A binder for this site on the Schizosaccharomyces pombe NADH-ubiquinone oxidoreductase 24 kDa subunit homolog C11E3.12 faced a mixed chemical problem. Its helices and loops placed nonpolar side chains, which favor burial, beside charged and polar groups, which need water or a hydrogen-bonding partner. The binder was a nanobody, and every structure and binding effect described here was computed, with none measured.

Target sequence: MKPIRFFKPENLQLAKAILARYPLRFQSAALVPLLDLAQRQHGTWIPPTAMYEIASLAGVSIDYVHSLILAYPNDFFWRPKKPRVRICNSWMCQQAAEEQGNSNWDSQCRSVATKYGFDVENTGCLGNCFQGPAMWINDKIYGVNTKEKLVDIMEALTQKKN

Starting nanobody: EVQLVESGGGLVQPGGSLRLSCAASGFTFSDYAMGWFRQAPGQEREFVALITWSGGATDYEDSAKGRFTISRDNAKNTVYLQMNSLKPEDTGVYFCAASWGLFYDSRGYREWGQGTQVTVSS

Modelled complex:
């Protein structure tokens, strides 16, 4: 079977070094670090070519690799993440918005984010209330204190997609 | 042209020894894991031994453990199988094979030699 090549040369050597740390009869134990390496190389998710090369290197079935990705859904992603915003509704962030005259900040953020095609959720404190109001956009924390800043962020994120 | 050429087979008495060699050419030998397989008359190819890309780890089928030793010399593009304490059950055609990864199943090996006959009489 011809090898499907995903890993860059330096990462292929790392992948082989990872495999060398595990017993030959238990190479499946190396799959989590290999999946992590593949996701880091590709960006935010693991494409099919990476799954095939990992399966080939470790001597396991592609179905097993895919099932392992599904078993760790908070860590590994097999397609690009759907864009989403999680808006902090802690009292500290609400107070910060009110001090800036934005008593309906949650509603304003939802309107903007939805217009740009993001899924919107509420969340508790994100640990960045010093920059309040805080929100999590595509799993990065932002301190967003004006509608104009939020629009700028949303345009930058969606224009890079085009 | 990718080639794997086995040598070192022959006729030997029970309890004897043979050393098989497999010379590789036409590809970057050190990028591939190597295996030895055996095919007895009327049977499919069976896993005998494998060795990792660098030679740092090896594994064997159960009956070969303690009797056979796989090794490789990446500078000479050669993989070896030292076979000691040979038994009539070891008789068959021995193939070397190359794989991108670490497979026990013959279907994981993309390149194969033509084989060398090992006969353990009586």
């Amino acid at each position: 079977m011809k090898p499907i090549r995903f890993f860059k040369p330096e990462n292929l050597q790392l992948a082989k070094a990872i495999l060398a740390r595990y017993p030959l009869r238990f190479q499946s134990a190396a799959l989590v670090p290999l999946l992590d390496l593949a996701q880091r190389q590709h960006g935010t998710w693991i494409p099919p070519t990476a799954m095939y090369e990992i399966a080939s290197l470790a001597g396991v079935s592609i179905d097993y690799v895919h099932s392992l990705i599904l078993a760790y859904p908070n860590d590994f992603f097999w397609r690009p993440k759907k864009p989403r915003v999680r808006i902090c509704n802690s009292w500290m962030c609400q107070q910060a918005a009110e001090e800036q005259g934005n008593s309906n900040w949650d509603s304003q953020c939802r309107s903007v984010a939805t217009k740009y095609g993001f899924d919107v959720e509420n969340t508790g404190c994100l640990g960045n209330c010093f920059q309040g109001p805080a929100m999590w956009i595509n799993d990065k924390i932002y301190g967003v204190n004006t509608k104009e800043k939020l629009v700028d962020i949303m345009e930058a994120l969606t224009q890079k997609k085009n | 042209e990718v080639q794997l050429v086995e040598s070192g087979g022959g006729l030997v008495q029970p309890g004897g020894s043979l050393r098989l060699s497999c010379a590789a050419s036409g590809f970057t030998f050190s990028d591939y894991a190597m295996g030895w397989f055996r095919q007895a008359p009327g049977q499919e190819r069976e896993f005998v031994a494998l060795i990792t890309w660098s030679g740092g780890a090896t594994d064997y089928e159960d009956s070969a453990k303690g009797r056979f030793t796989i090794s490789r010399d990446n500078a000479k593009n050669t993989v070896y199988l030292q076979m000691n304490s040979l038994k009539p059950e070891d008789t068959g055609v021995y193939f070397c094979a190359a794989s991108w990864g670490l497979f026990y199943d013959s279907r994981g090996y993309r390149e194969w030699g033509q084989g060398t006959q090992v006969t353990v009489s009586s």

Numbering runs sequentially along each chain, without an antibody scheme. Each variant was built on and compared with the reference, the best design up to that point.

## Variant 1: A57T+G101L

A57T+G101L produced a large predicted loss. In the reference, A57 of CDR2 lay against target L24, and G101 of CDR3 grazed target S56 and L57. The variant could not be placed reliably on the target. Leucine may have crowded the space beside the glycine, but the two substitutions were not separated, and neither was kept.

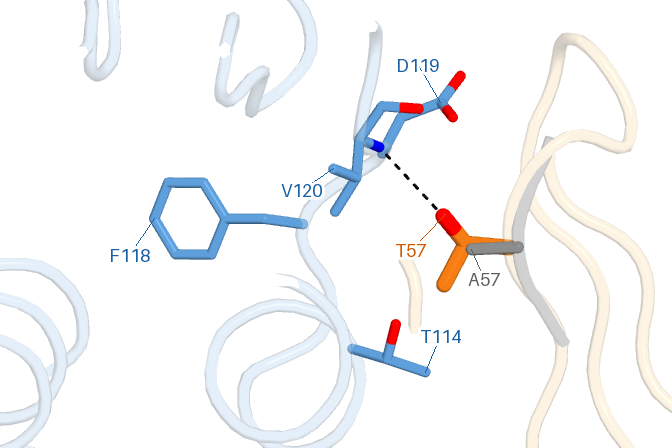
A57T, with the reference overlaid on the variant's pose near target T114, F118, D119 and V120; the old side chain is gray, the new one orange and target residues blue. In every panel, a dashed line is a polar contact in that particular model; the discussion ignores those that don't recur across predictions.

## Variant 2: A57S+R110N

With A57S+R110N, the modelled interaction became stronger. Serine preserved the contact with target L24, while in CDR3 asparagine gave up the arginine's contact with target P3 and found no lasting partner. Removing a positive charge near the target's basic N-terminal stretch may have helped, although either substitution could have been responsible. This variant became the reference.

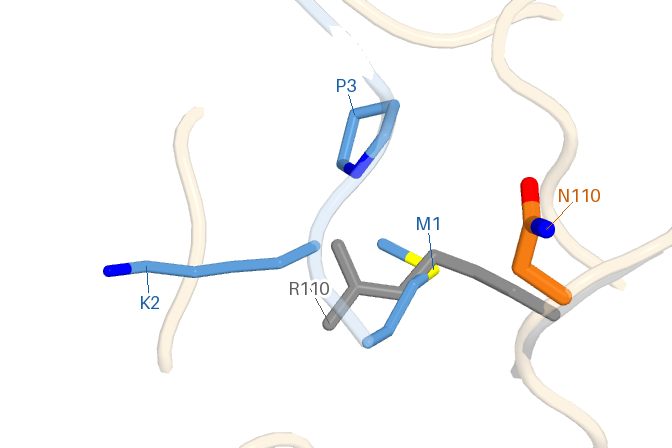
R110N beside target M1, K2 and P3.

## Variant 3: L102F+N110R

L102F+N110R was predicted to be severely damaging. Binder L102 had rested against target Q27 and shared a backbone hydrogen bond with target L57, whereas N110 had no stable contact. No dependable binding mode emerged afterward. A rigid ring may have disturbed the backbone pairing, but the returning arginine could also have contributed.

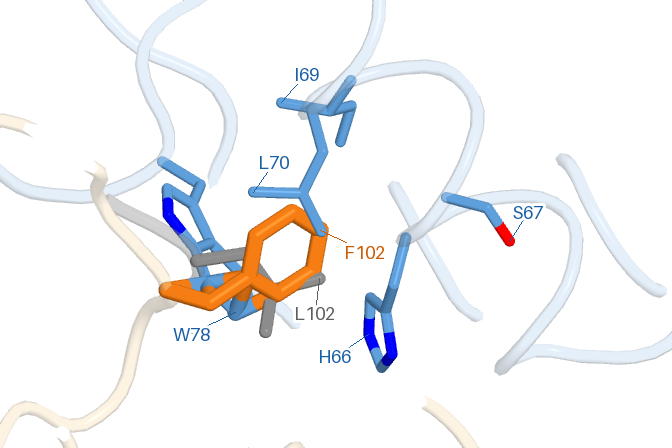
L102F, with the reference superimposed on the variant's pose near target H66, S67, I69, L70 and W78.

## Variant 4: F103S

F103S made the nanobody less likely to bind, by the model. The CDR3 phenylalanine had covered target S56 and G59, and serine held no persistent contact. Binder W100 also lost its contact with target L57. New hydrogen bonds to target R25 and M1 apparently could not compensate, suggesting that the surface covered by the ring mattered.

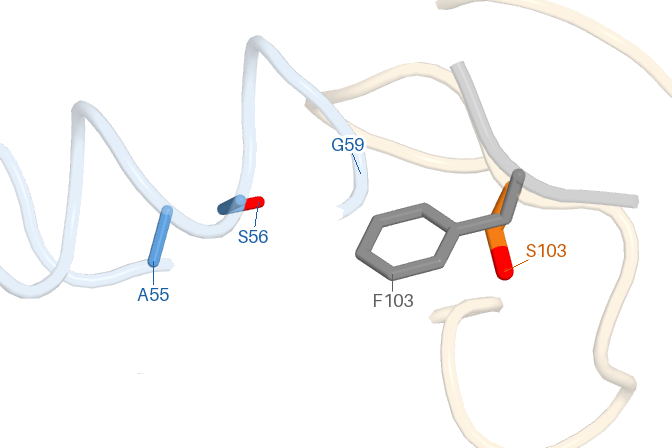
F103S beside target A55, S56 and G59.

## Variant 5: F103M

The modelled interaction became much weaker with F103M. Methionine still reached target G59 but no longer covered S56. Binder G101 gained a backbone hydrogen bond with target S56, while binder L102 lost its bond with target L57. This shift in backbone pairing may explain why a nonpolar replacement fared worse than serine.

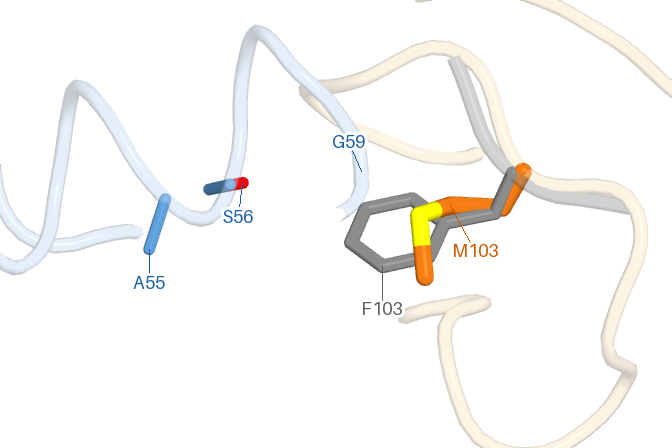
F103M with target A55, S56 and G59.

## Variant 6: W53F+N110R

A large predicted loss followed W53F+N110R. In CDR2, W53 had lain against target K16 and L19, while N110 lacked a regular partner. The variant's placement was too uncertain to interpret. Phenylalanine offers less surface than tryptophan, a plausible cost, though the accompanying arginine prevented a clean attribution.

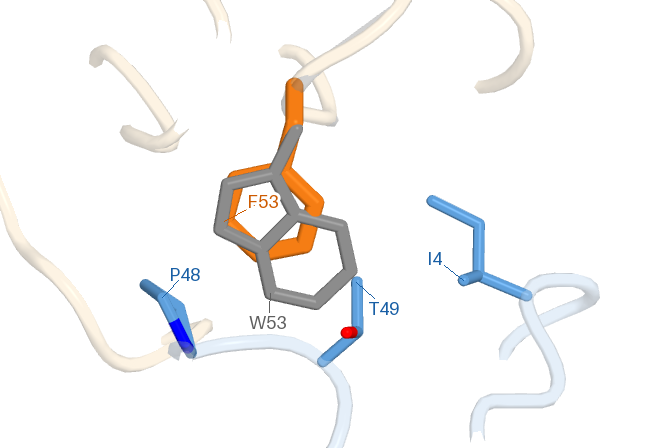
W53F, with the reference overlaid on the variant's pose near target I4, P48 and T49.

## Variant 7: L102H

By the model, L102H left the nanobody far less likely to bind. Leucine's contact with target Q27 and backbone bond to target L57 gave way to an unreliable pose. Here position 102 changed alone, suggesting that a flat, polar ring was a poor substitute for a branched aliphatic side chain.

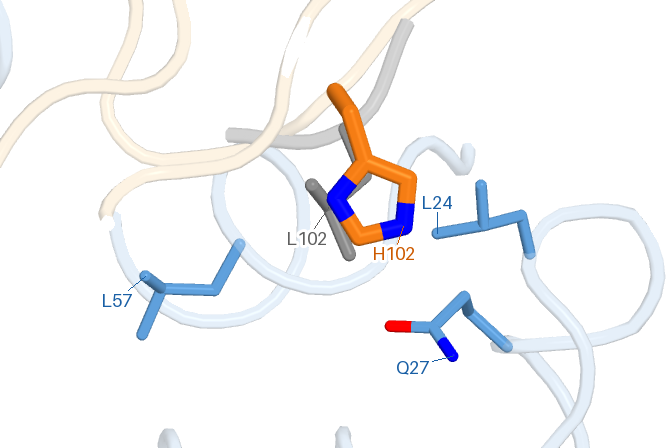
L102H among target L24, Q27 and L57.

## Variant 8: F103W

F103W brought a large predicted gain. Tryptophan retained the contacts with target S56 and G59, extended to V60 and formed a hydrogen bond to the S56 backbone. Binder L50 and L102 also gained contact with target L24.

An indole combines a broad face with an NH donor, which phenylalanine lacks. That combination probably suited the end of this target helix, where backbone carbonyls are often free to accept hydrogen bonds. The new reference carried A57S+F103W+R110N.

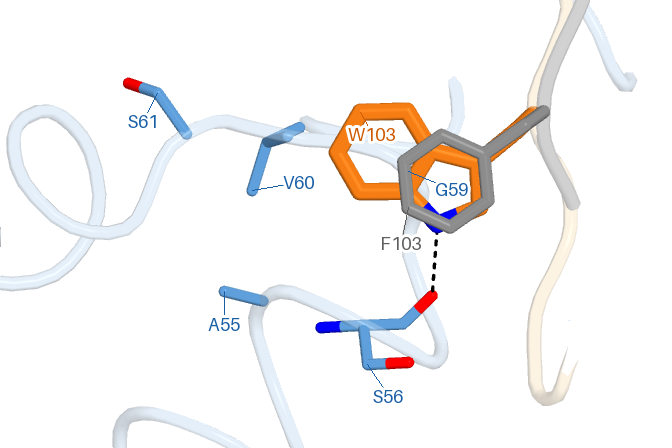
F103W beside target A55, S56, G59, V60 and S61.

## Variant 9: G101T

G101T was predicted to be highly damaging. Glycine had only brushed target S56 and L57, yet threonine left the complex without a well-defined arrangement. Glycine fits tight spaces and allows unusual backbone angles. Either property could explain this result, and both were consistent with the earlier variant containing G101L.

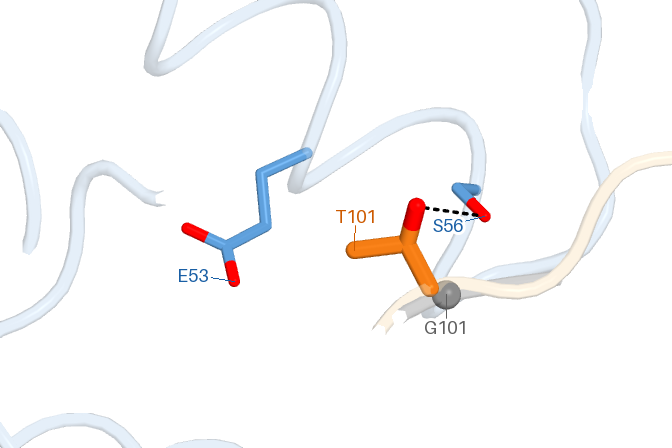
G101T, with the reference superimposed on the variant's pose near target E53 and S56.

## Variant 10: W53T

W53T greatly weakened the modelled interaction. The tryptophan had touched target K16 and L19, and with threonine no trustworthy pose was found. Lysine has a long hydrocarbon stem that can lie along an aromatic ring, and threonine was probably too small to offer a comparable surface.

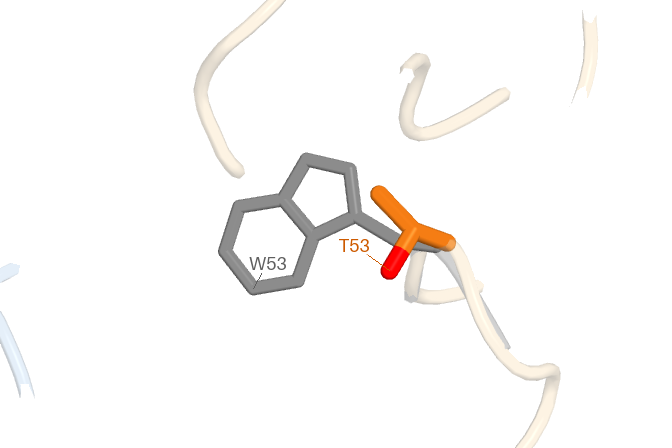
W53T, with the reference overlaid on the variant's pose and no target residue close enough to draw.

## Variant 11: E111H

E111H was predicted to be tolerated, with essentially no change. The CDR3 glutamate had touched target M1, whereas histidine made no lasting contact. Elsewhere, binder N110 gained a hydrogen bond to the target M1 backbone and binder D59 settled against target L24 and R25, while binder Y32 and L50 lost contacts. These changes may have cancelled out, and the reference kept E111.

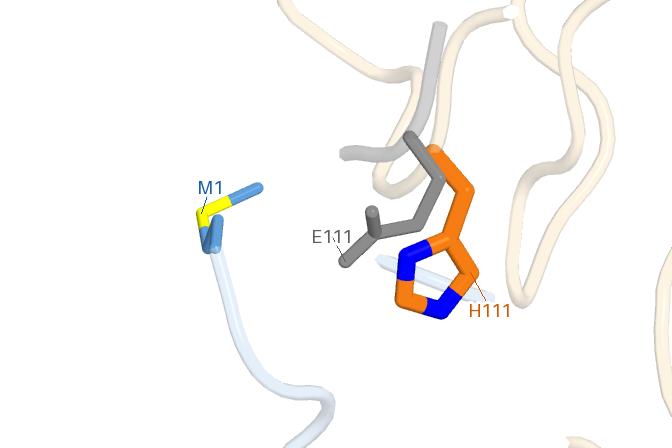
E111H near target M1.

## Variant 12: E111Y

A slight predicted gain came with E111Y. Tyrosine maintained the contact with target M1, and neighboring N110 formed hydrogen bonds to that residue's backbone. Binder Y32 moved from target M1 to P3, while binder W53 lost contact with target L19. The ring may have helped organize the target's N terminus, though so small a difference warranted caution. E111Y was carried into the reference.

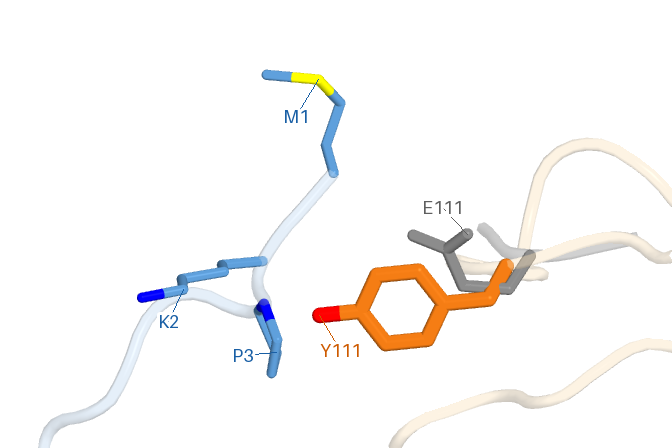
E111Y beside target M1, K2 and P3.

## Variant 13: W53D

W53D caused a large predicted loss. The ring's contact with target K16 was replaced by no credible binding arrangement. Aspartate can pair with lysine in principle, but together with the threonine result, this suggested that position 53 depended on broad packing more than on complementary charge.

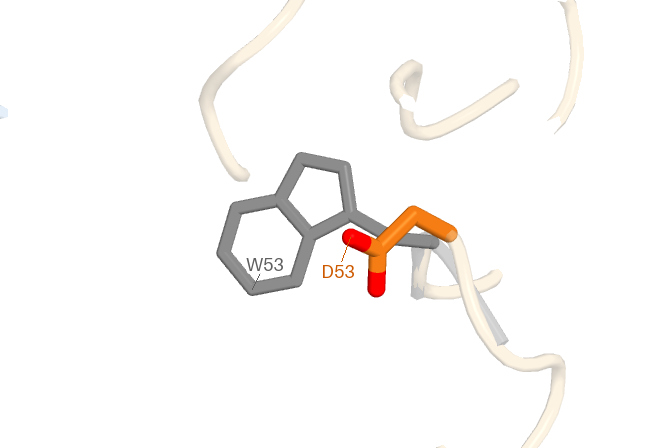
W53D, with the reference superimposed on the variant's pose and no target residue near enough to show.

## Variant 14: L102M

The modelled interaction got weaker with L102M. Methionine kept the contact with target Q27 and the backbone bond with target L57, and also reached target L24. Binder T52 gained contact with L24 as binder Y104 lost it. These contacts did not clearly explain the loss, although ordering a more flexible side chain may have carried a cost. Leucine was retained.

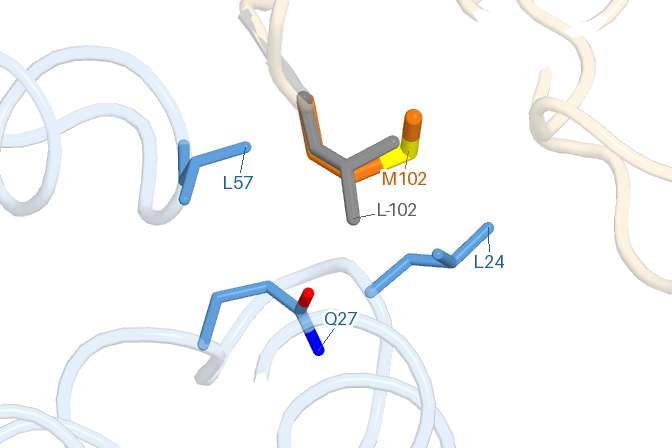
L102M among target L24, Q27 and L57.

## The resulting design and its interface

The best design overall was variant 12, carrying A57S+F103W+R110N+E111Y. It showed a large predicted gain over the start, with a confidently modelled interface.

Final sequence: EVQLVESGGGLVQPGGSLRLSCAASGFTFSDYAMGWFRQAPGQEREFVALITWSGGSTDYEDSAKGRFTISRDNAKNTVYLQMNSLKPEDTGVYFCAASWGLWYDSRGYNYWGQGTQVTVSS

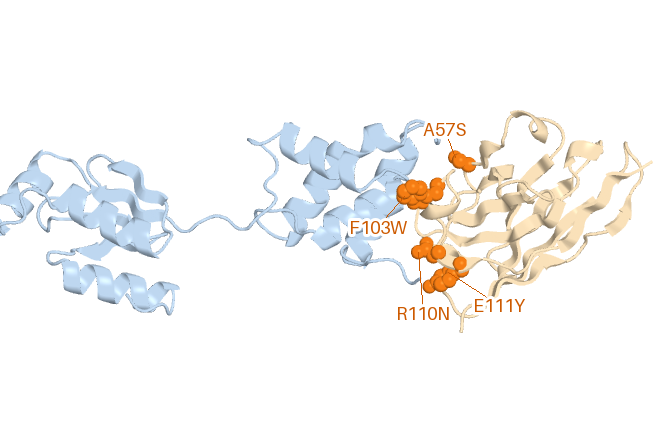
The whole final complex, with the target pale blue, the binder pale orange and side chains that differ from the start as orange spheres.

The predictions favored an interface centered on CDR3. Binder W100 lay against target P3, R5, L12 and L57 and hydrogen-bonded to E53. Target R25 met binder D59 through a salt bridge, Y60 through a backbone hydrogen bond and Y104 through packing, while target K16 bonded to the backbone of binder D31. These binder positions were never varied, so their preferences remained untested.

Among the varied positions, the predictions favored tryptophan at 53 against target K16, glycine at 101, leucine at 102 with its backbone paired to target L57, and tryptophan at 103 for both coverage and hydrogen bonding. Tyrosine at 111 was slightly advantageous, and S57 and N110 were supported only as a pair. The substitutions to avoid, by the model, were small or acidic residues at 53, added bulk at 101, histidine or methionine at 102, and loss of the aromatic ring at 103.